Mutating a minibinder against a KTSC domain-containing protein

The target was a KTSC domain-containing protein from Alphaproteobacteria.

Target sequence: MVWLDSEAIARAEYDGEDATLFIWFRGNERPYAYYAVPEEIFHALCEAESKGRFVQEHIIDRYQYAPP

Starting binder sequence: QSEAEEYVRTAAASYAREKLSQPGEYEAAMNQINRVLEGLDPDKKRRAVRRLNRILARLRAVLDRPGVSLEEKRRAAEEAIRELRAVLEEVQQ

Backbone model:
Amino acid sequence: MVWLDSEAIARAEYDGEDATLFIWFRGNERPYAYYAVPEEIFHALCEAESKGRFVQEHIIDRYQYAPP
Amino acid sequence: QSEAEEYVRTAAASYAREKLSQPGEYEAAMNQINRVLEGLDPDKKRRAVRRLNRILARLRAVLDRPGVSLEEKRRAAEEAIRELRAVLEEVQQ
């Protein structure tokens, strides 16, 4: 299993009107857009000690997405 | 970097195959919707994303419910696929 470290996530943004979470992984200039993400998940991501671990454990295999 | 991208792709493929009874049809509908949304007028895109989010949230609620049977998951996936195809039809007008 590949472990995502704290530097794996370069940037994250949340669009509350569309419940869409945008995540820029390191090395990508365009984000993954995760659909139907509750705002509380974004807040938890912002507070996470390791954002890479949070994304790996709570987002990647749970929410449908648009690839970059 | 390339390991992270590989992990994301692998996890997403595993989700569809392990969570849905008809992963090929679901993936095809989502891929096509995503391609159309990319060039869509902002107002139309917003409306389509709202519809998409309702469909996906409803499906996730079923898949996450404790004790949900494979038959219930199958029915929810079939309904979601039908609804996704309706979104696709709307955005292509």

All structures and changes in binding described here were computed, and none has been tested by experiment.

Trial 1 applied V8E+R17N to the starting binder, the first parent sequence. V8, in the first helix, had packed against target F25, Y32 and I60, while R17, in the second, had no steady contact. With these mutations in place, the binder was predicted to underperform the parent sequence, which was kept. Neither new residue engaged the target steadily. Binder Y7 and A12 also lost their packing on target V2 and Y65, although binder N53 gained a hydrogen bond to target T20. A charged glutamate probably suited the nonpolar patch poorly, since burying it would mean stripping away its water.

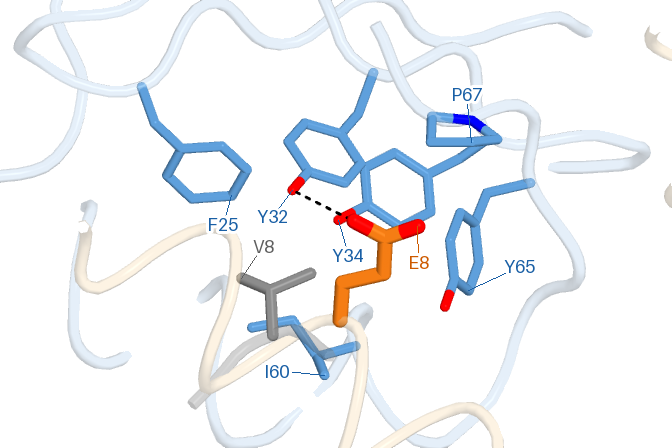
Binder mutation V8E beside target F25, Y32 and I60, with the old side chain gray, the new one orange and target residues blue. Only one of the repeated predictions is pictured each time, with dashes for its possible hydrogen bonds; the text counts only contacts that most of the models share.

Trial 2, V8A+M30I, changed the same valine along with M30, which lay against target Y35 and Q64 from the third helix. Adding the pair was expected to make binding much weaker, and it was dropped. The binder could not be placed with confidence, so there were no new contacts to read. Alanine may have underfilled the nonpolar patch, and isoleucine, branched near the backbone, may have lacked methionine's reach.

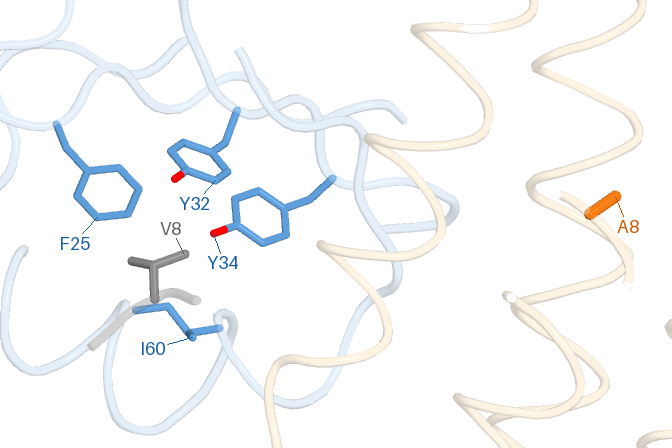
V8A overlaid on the parent's pose, near target F25, Y32 and I60.

Trial 3 was E5Y+N34W. In the first helix, E5 had hydrogen-bonded to target N28. In the third, N34 had hydrogen-bonded to target Y35 and the backbone of Y65, and packed on Y35 and A66. The mutations left the predicted hold on the target far looser and were not kept. No reliable pose emerged. Tryptophan is much bulkier than asparagine and could hardly have reproduced its bonding geometry, though E5Y may also have contributed.

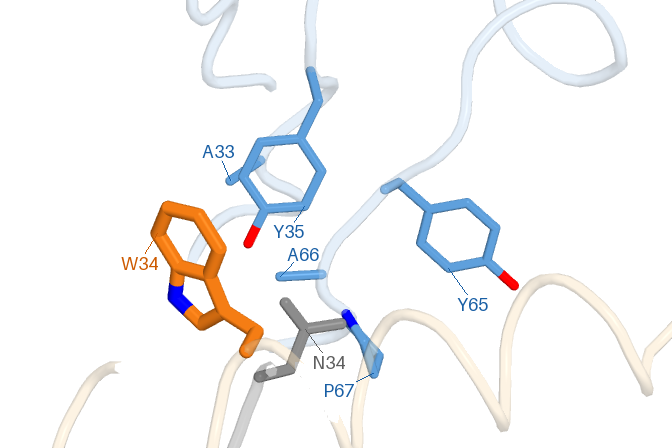
N34W overlaid on the parent's pose, near target Y35, Y65 and A66.

Trial 4, Q1D+L37Y, involved the interface's edges: the binder's N-terminal Q1 only grazed target R26, and L37, in the third helix, only brushed target Y35. With these mutations, predicted affinity fell sharply, and the parent sequence stayed. The docking became uncertain, and such faint original contacts do not explain the loss.

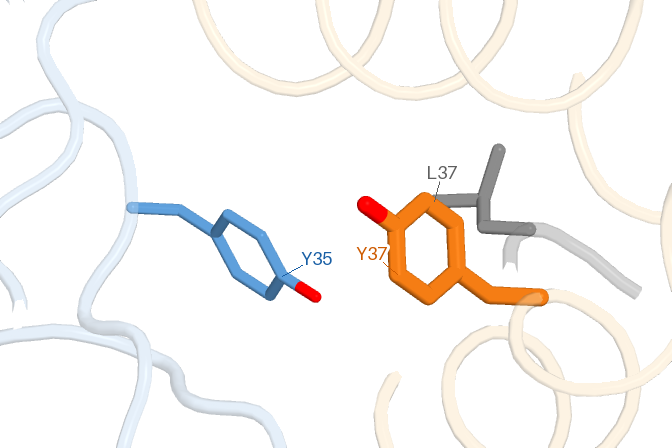
Binder mutation L37Y beside target Y35.

Trial 5 was M30L+V49I. M30 had rested on target Y35 and Q64, and V49, in the fourth helix, on target D18. In the model, the pair seemed highly unfavorable to binding, so it was set aside. No convincing complex formed. Both swaps preserved nonpolar character, which suggests that side-chain shape mattered at one or both sites.

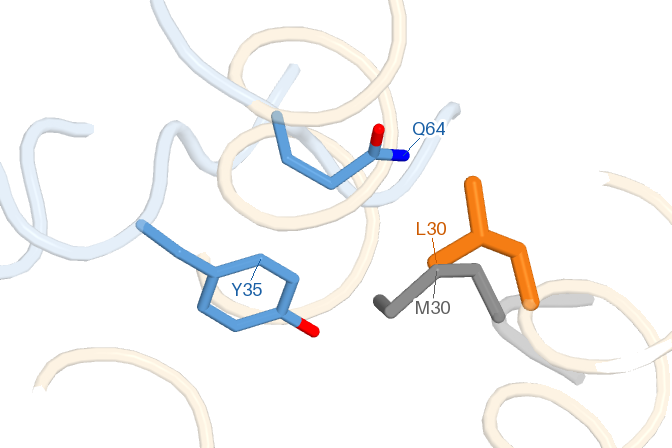
M30L overlaid on the parent's pose, near target Y35 and Q64.

Trial 6 was A12L+R60Y. A12, in the loop after the first helix, had packed on target Y65. R60, in the fourth helix, had hydrogen-bonded to the backbone of target A36 and packed on Y63 and the like-charged R62. This binder was predicted to fall far short of the parent sequence and was discarded. Its position on the target was unresolved. Leucine may have crowded a space that fitted alanine, or the rigid tyrosine ring may have fitted poorly.

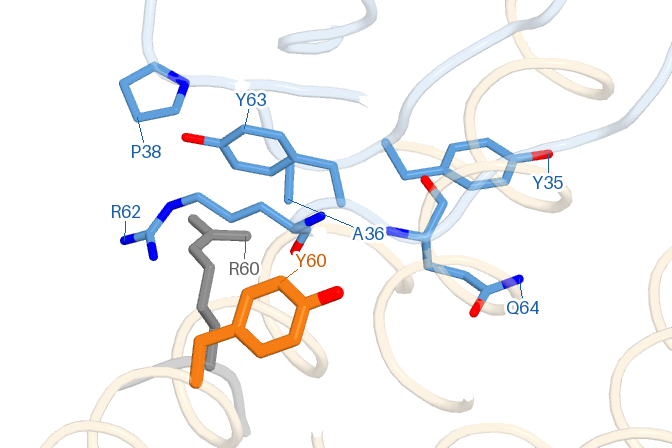
R60Y overlaid on the parent's pose, near target A36, R62 and Y63.

Trial 7, Q1R+L37I, returned to the binder residues that skimmed target R26 and Y35. Adding these mutations was expected to weaken binding greatly, and neither was retained. Again there was no dependable pose, and the contacts offered little explanation. Position 1 had now taken either charge with the same result, making simple repulsion from target R26 an insufficient account.

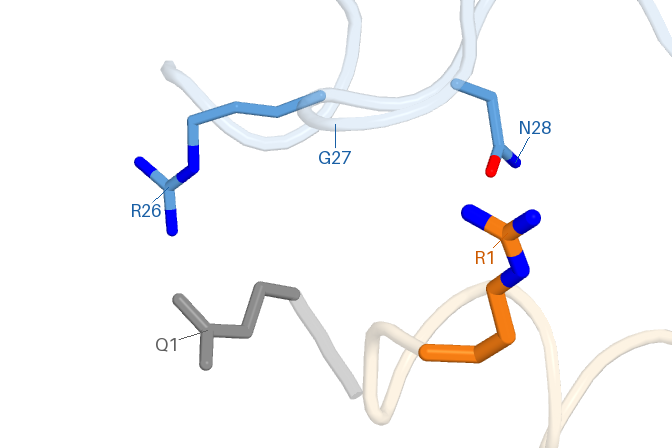
Q1R overlaid on the parent's pose, near target R26, G27 and N28.

Trial 8 was V8P+L56P. V8 had sat against target F25, Y32 and I60, and L56, in the fourth helix, against target Y35 and Q64. The pair left the modeled grip much looser and was rejected. The binder found no well-defined seat. Proline lacks the backbone NH that a helix uses for hydrogen bonding, so these mutations probably distorted the helices as well as their packing surfaces.

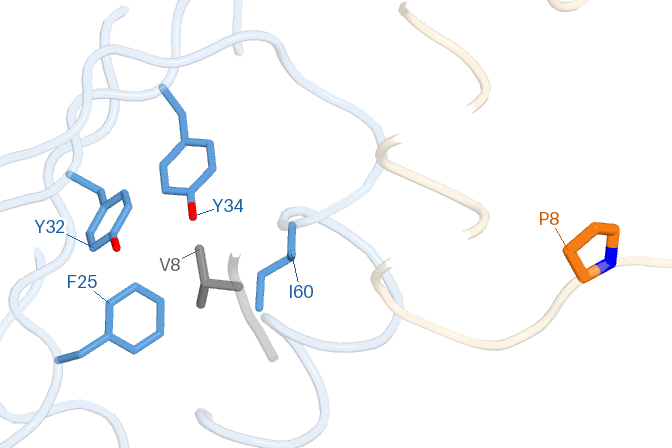
V8P overlaid on the parent's pose, near target F25, Y32 and I60.

Trial 9, A12G+N34S, changed the alanine touching target Y65 and the asparagine bonded to target Y35 and the Y65 backbone. Predicted affinity fell, and the parent sequence stood. The pose was too uncertain to supply contacts. Glycine removed the packing methyl group, and serine, though polar, may have been too short to bridge asparagine's partners.

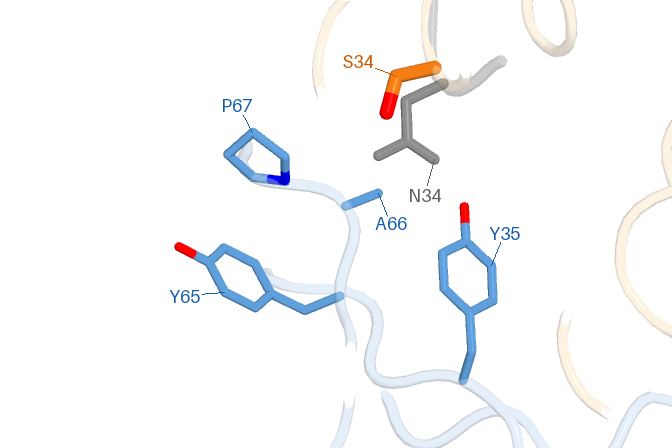
N34S overlaid on the parent's pose, near target Y35, Y65 and A66.

Trial 10 was E5K+R60G. E5 had bonded to target N28, and R60 to the backbone of target A36, beside R62 and Y63. The combination appeared strongly unfavorable to predicted binding and went no further. No trustworthy arrangement was found. Lysine cannot accept hydrogen bonds as glutamate does, and glycine tends to destabilize helices, so either could have been responsible.

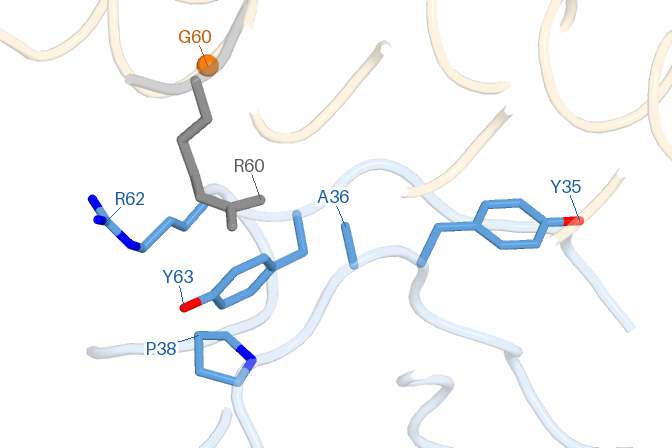
R60G overlaid on the parent's pose, near target A36, R62 and Y63.

Trial 11, K19R+K44R, changed lysines in the binder's second and fourth helices, neither of which had touched the target steadily. With both in place, the binder was predicted to outperform the parent sequence, and it became the new parent. R19 packed on target D61, formed a salt bridge with it and hydrogen-bonded to its backbone, while R44 stayed clear of the target. Elsewhere, binder S2 gained a hydrogen bond to the backbone of target R26, binder R60 moved off target R62, and binder Y7 lost its packing on target V2. Arginine's broad charged head can engage a carboxylate and a backbone carbonyl together, making K19R the likelier contributor, though it was not tested alone.

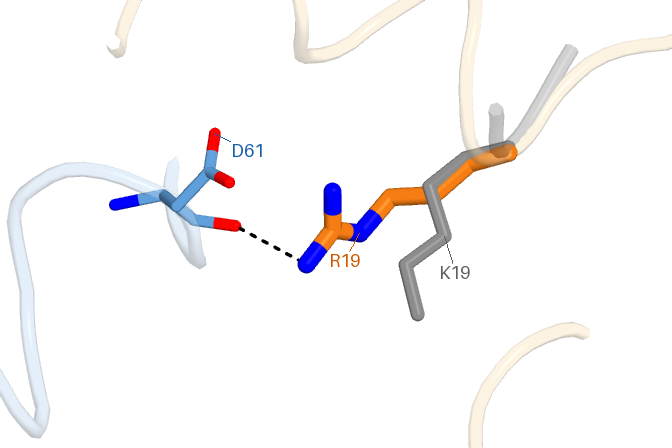
Binder mutation K19R beside target D61.

Trial 12 added M30G+E38G to this new parent. In the third helix, M30 had packed on target Y35 and Q64, and E38 had formed a salt bridge with target R30. Binding was expected to become much weaker, so the pair was abandoned. The model could not settle on a pose. The glycines removed both interacting side chains and may also have loosened the helix.

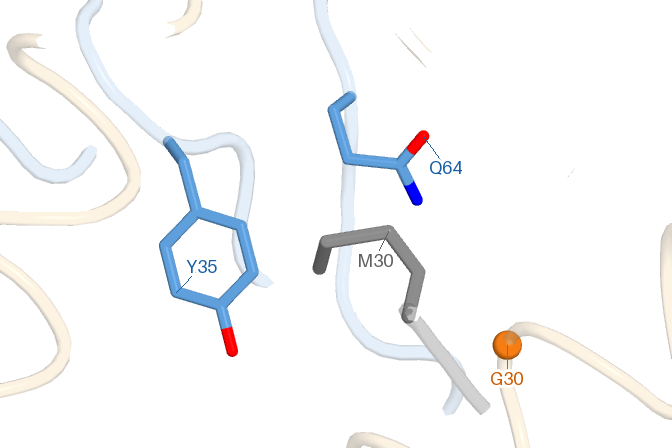
M30G overlaid on the parent's pose, near target Y35 and Q64.

Trial 13 was S14T+E38D. S14, in the loop before the second helix, had made only glancing contact with target D61, while E38 had paired with target R30. The predicted hold became far looser, and the parent sequence was unchanged. The complex was poorly defined. Aspartate kept the charge but may have been too short for the salt bridge, and threonine's branching could have disturbed the loop.

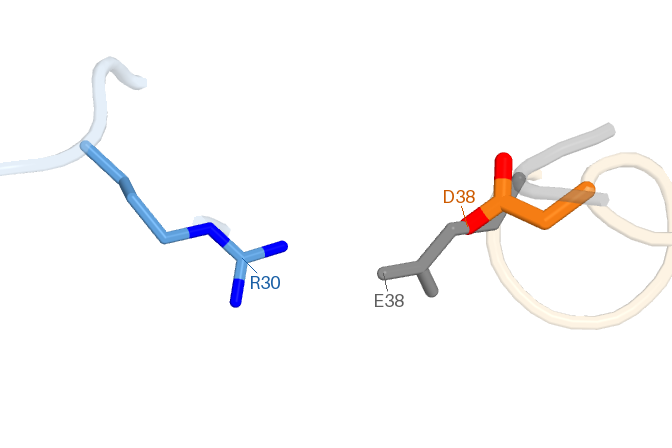
E38D overlaid on the parent's pose, near target R30.

Trial 14, V49P+L56M, altered the fourth helix, where V49 had packed on target D18 and Y35, and L56 on target Y35 and Q64. Computed affinity dropped steeply, and the mutations were left behind. No clear binding mode remained. Proline plausibly disrupted the helix, so the trial said little about methionine at position 56.

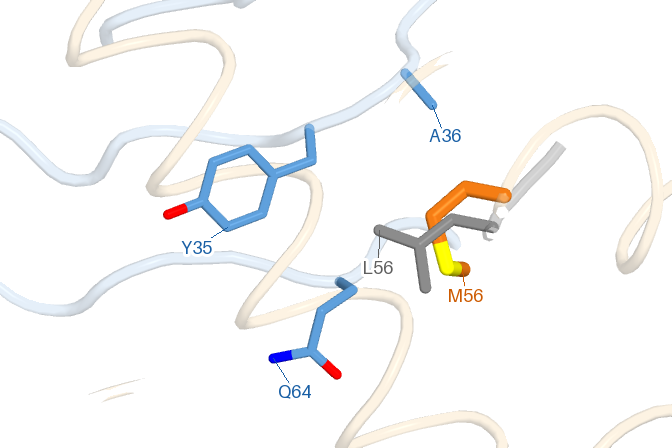
L56M overlaid on the parent's pose, near target Y35 and Q64.

Trial 15 was N34F+N53I. N34 had bonded to target Y35 and the Y65 backbone. N53, in the fourth helix, had bonded to the backbones of target D18 and A36 and packed on A36. The pair looked very unfavorable to binding in the model and was not adopted. The binder's placement was unreliable. Neither new side chain can make these hydrogen bonds, so docking might have buried the target's polar groups without partners.

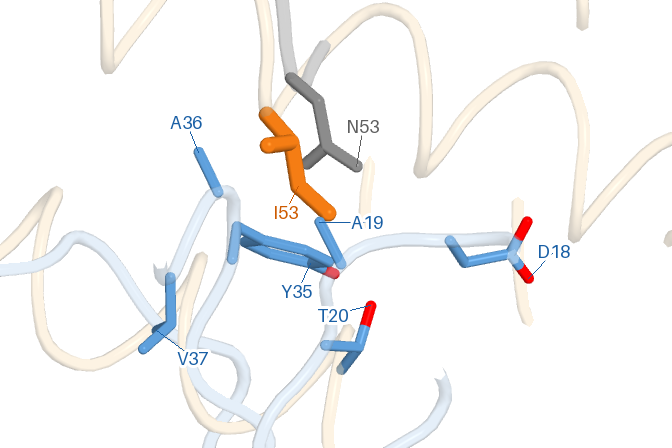
N53I overlaid on the parent's pose, near target D18, T20 and A36.

Trial 16 was V36A+R60N. Binder V36, in the third helix, had no lasting target contact, while R60 had bonded to the backbone of target A36 and packed on Y63. The variant was predicted to outperform the parent sequence and replaced it. Binder A36 remained out of contact, and N60 only brushed target A36, R62 and Y63. The second helix changed partners: Y15 traded target D61 for Y63, and R19 gave up its salt bridge and backbone bond with D61 for packing and a backbone bond with target R62. A smaller, neutral residue at position 60 may have allowed this adjustment, but V36A could equally have helped. Arginine was evidently dispensable here, so the losses with R60Y and R60G may have reflected those particular replacements or their companion mutations.

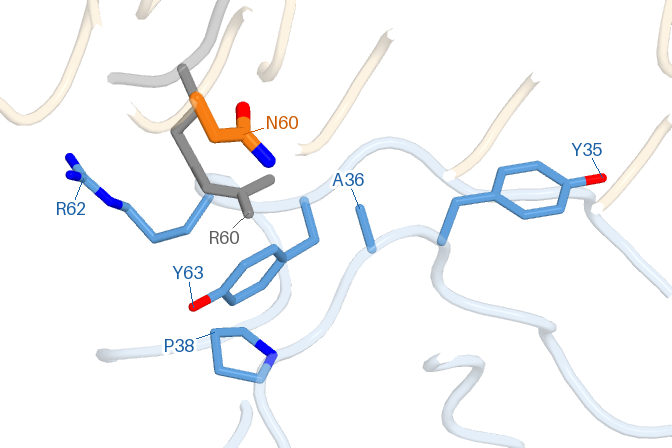
Binder mutation R60N beside target A36, R62 and Y63.

Trial 17 added S14L+Y15L to the updated parent. S14 had lightly touched target D61, and Y15, in the second helix, had lain across target R62, Y63 and Q64. The mutations were expected to weaken binding substantially and were dropped. No firm pose was obtained. Leucine probably could not cover that stretch of loop as tyrosine's flat ring had, although S14L may have shared the blame.

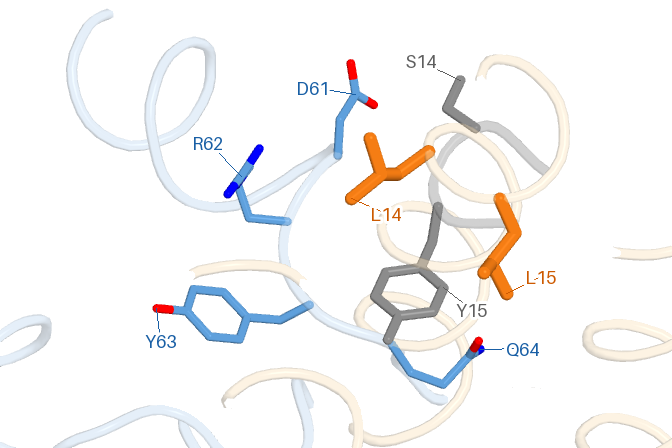
S14L+Y15L overlaid on the parent's pose, near target D61, R62, Y63 and Q64.

Trial 18 was A4L+N53F. A4, in the first helix, had just reached target A8, while N53 had bonded to target T20 and the backbones of D18 and A36. The pair left the predicted grip much looser, and the parent sequence stayed. The docked position was again doubtful. Like isoleucine earlier, phenylalanine removed the amide at position 53, a plausible common cause, though added bulk at position 4 could also have interfered.

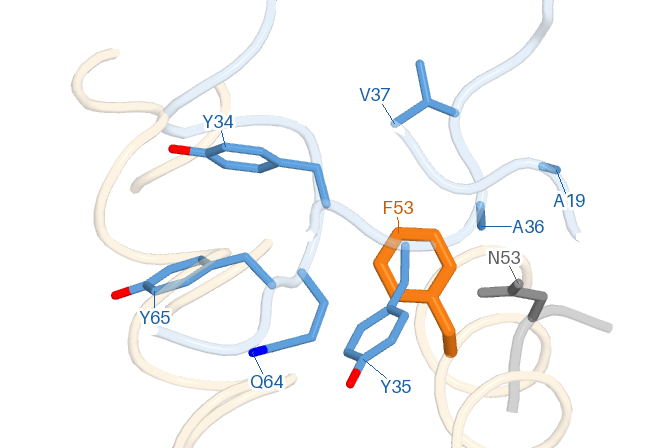
N53F overlaid on the parent's pose, near target A19, Y35 and A36.

Trial 19, E18R+D43E, changed acidic residues in the binder's second and fourth helices, neither in steady contact with the target. Predicted affinity rose, and both mutations were carried forward. R18 packed on target D61 and R62 and formed a salt bridge with D61, while E43 made no steady contact. R18 also lay near the positive charge of target R62, from which binder R19's charge had moved away. The charge reversal probably helped by giving D61 a partner again, although its effect was not separated from that of D43E.

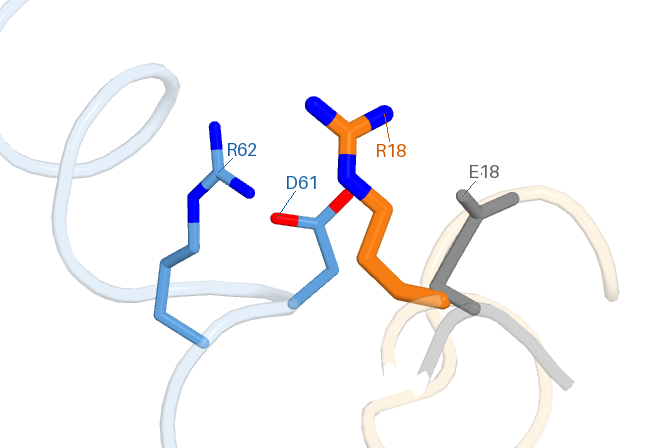
Binder mutation E18R beside target D61 and R62.

The design from trial 19 was the best overall, carrying E18R+K19R+V36A+D43E+K44R+R60N. It was predicted to bind far better than the starting binder, with a confidently modeled interface.

Final binder sequence: QSEAEEYVRTAAASYARRRLSQPGEYEAAMNQINRALEGLDPERKRRAVRRLNRILARLNAVLDRPGVSLEEKRRAAEEAIRELRAVLEEVQQ

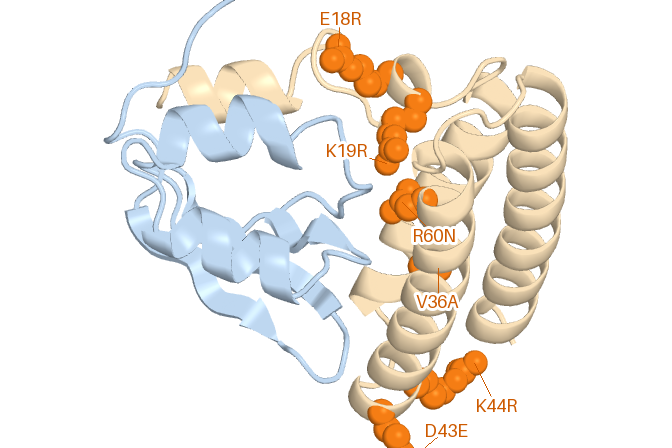
The whole final complex, with the target pale blue, the binder pale orange and side chains that differ from the start as orange spheres.

Because mutations always came in pairs, the preferences at single positions remained inferences. The predictions favored keeping nonpolar side chains of the original shape on the target's aromatic surfaces: binder V8 against target F25, Y32, I60 and Y65, and binder M30, V49, L52 and L56 around target Y35. They also favored asparagine at binder positions 34 and 53, where compact amides bonded to the target's backbone and to Y35 and T20, respectively. Binder E5, Y26 and R50 supplied further polar contacts, with target Y32, Q64 and the acidic E17 and D18 in turn.

Along the target's D61 to Q64 loop, the predictions favored an aromatic ring at binder position 15 and arginines at 18 and 19, reaching D61 and the R62 backbone, with asparagine accommodated at 60. They disfavored variants that put charge at position 8, introduced proline or glycine into helices, replaced the asparagines at 34 and 53, or reshaped the packing around target Y35, even conservatively. Every predicted gain came from a pair that left the central contacts' side chains intact and changed at least one residue with no steady hold on the target.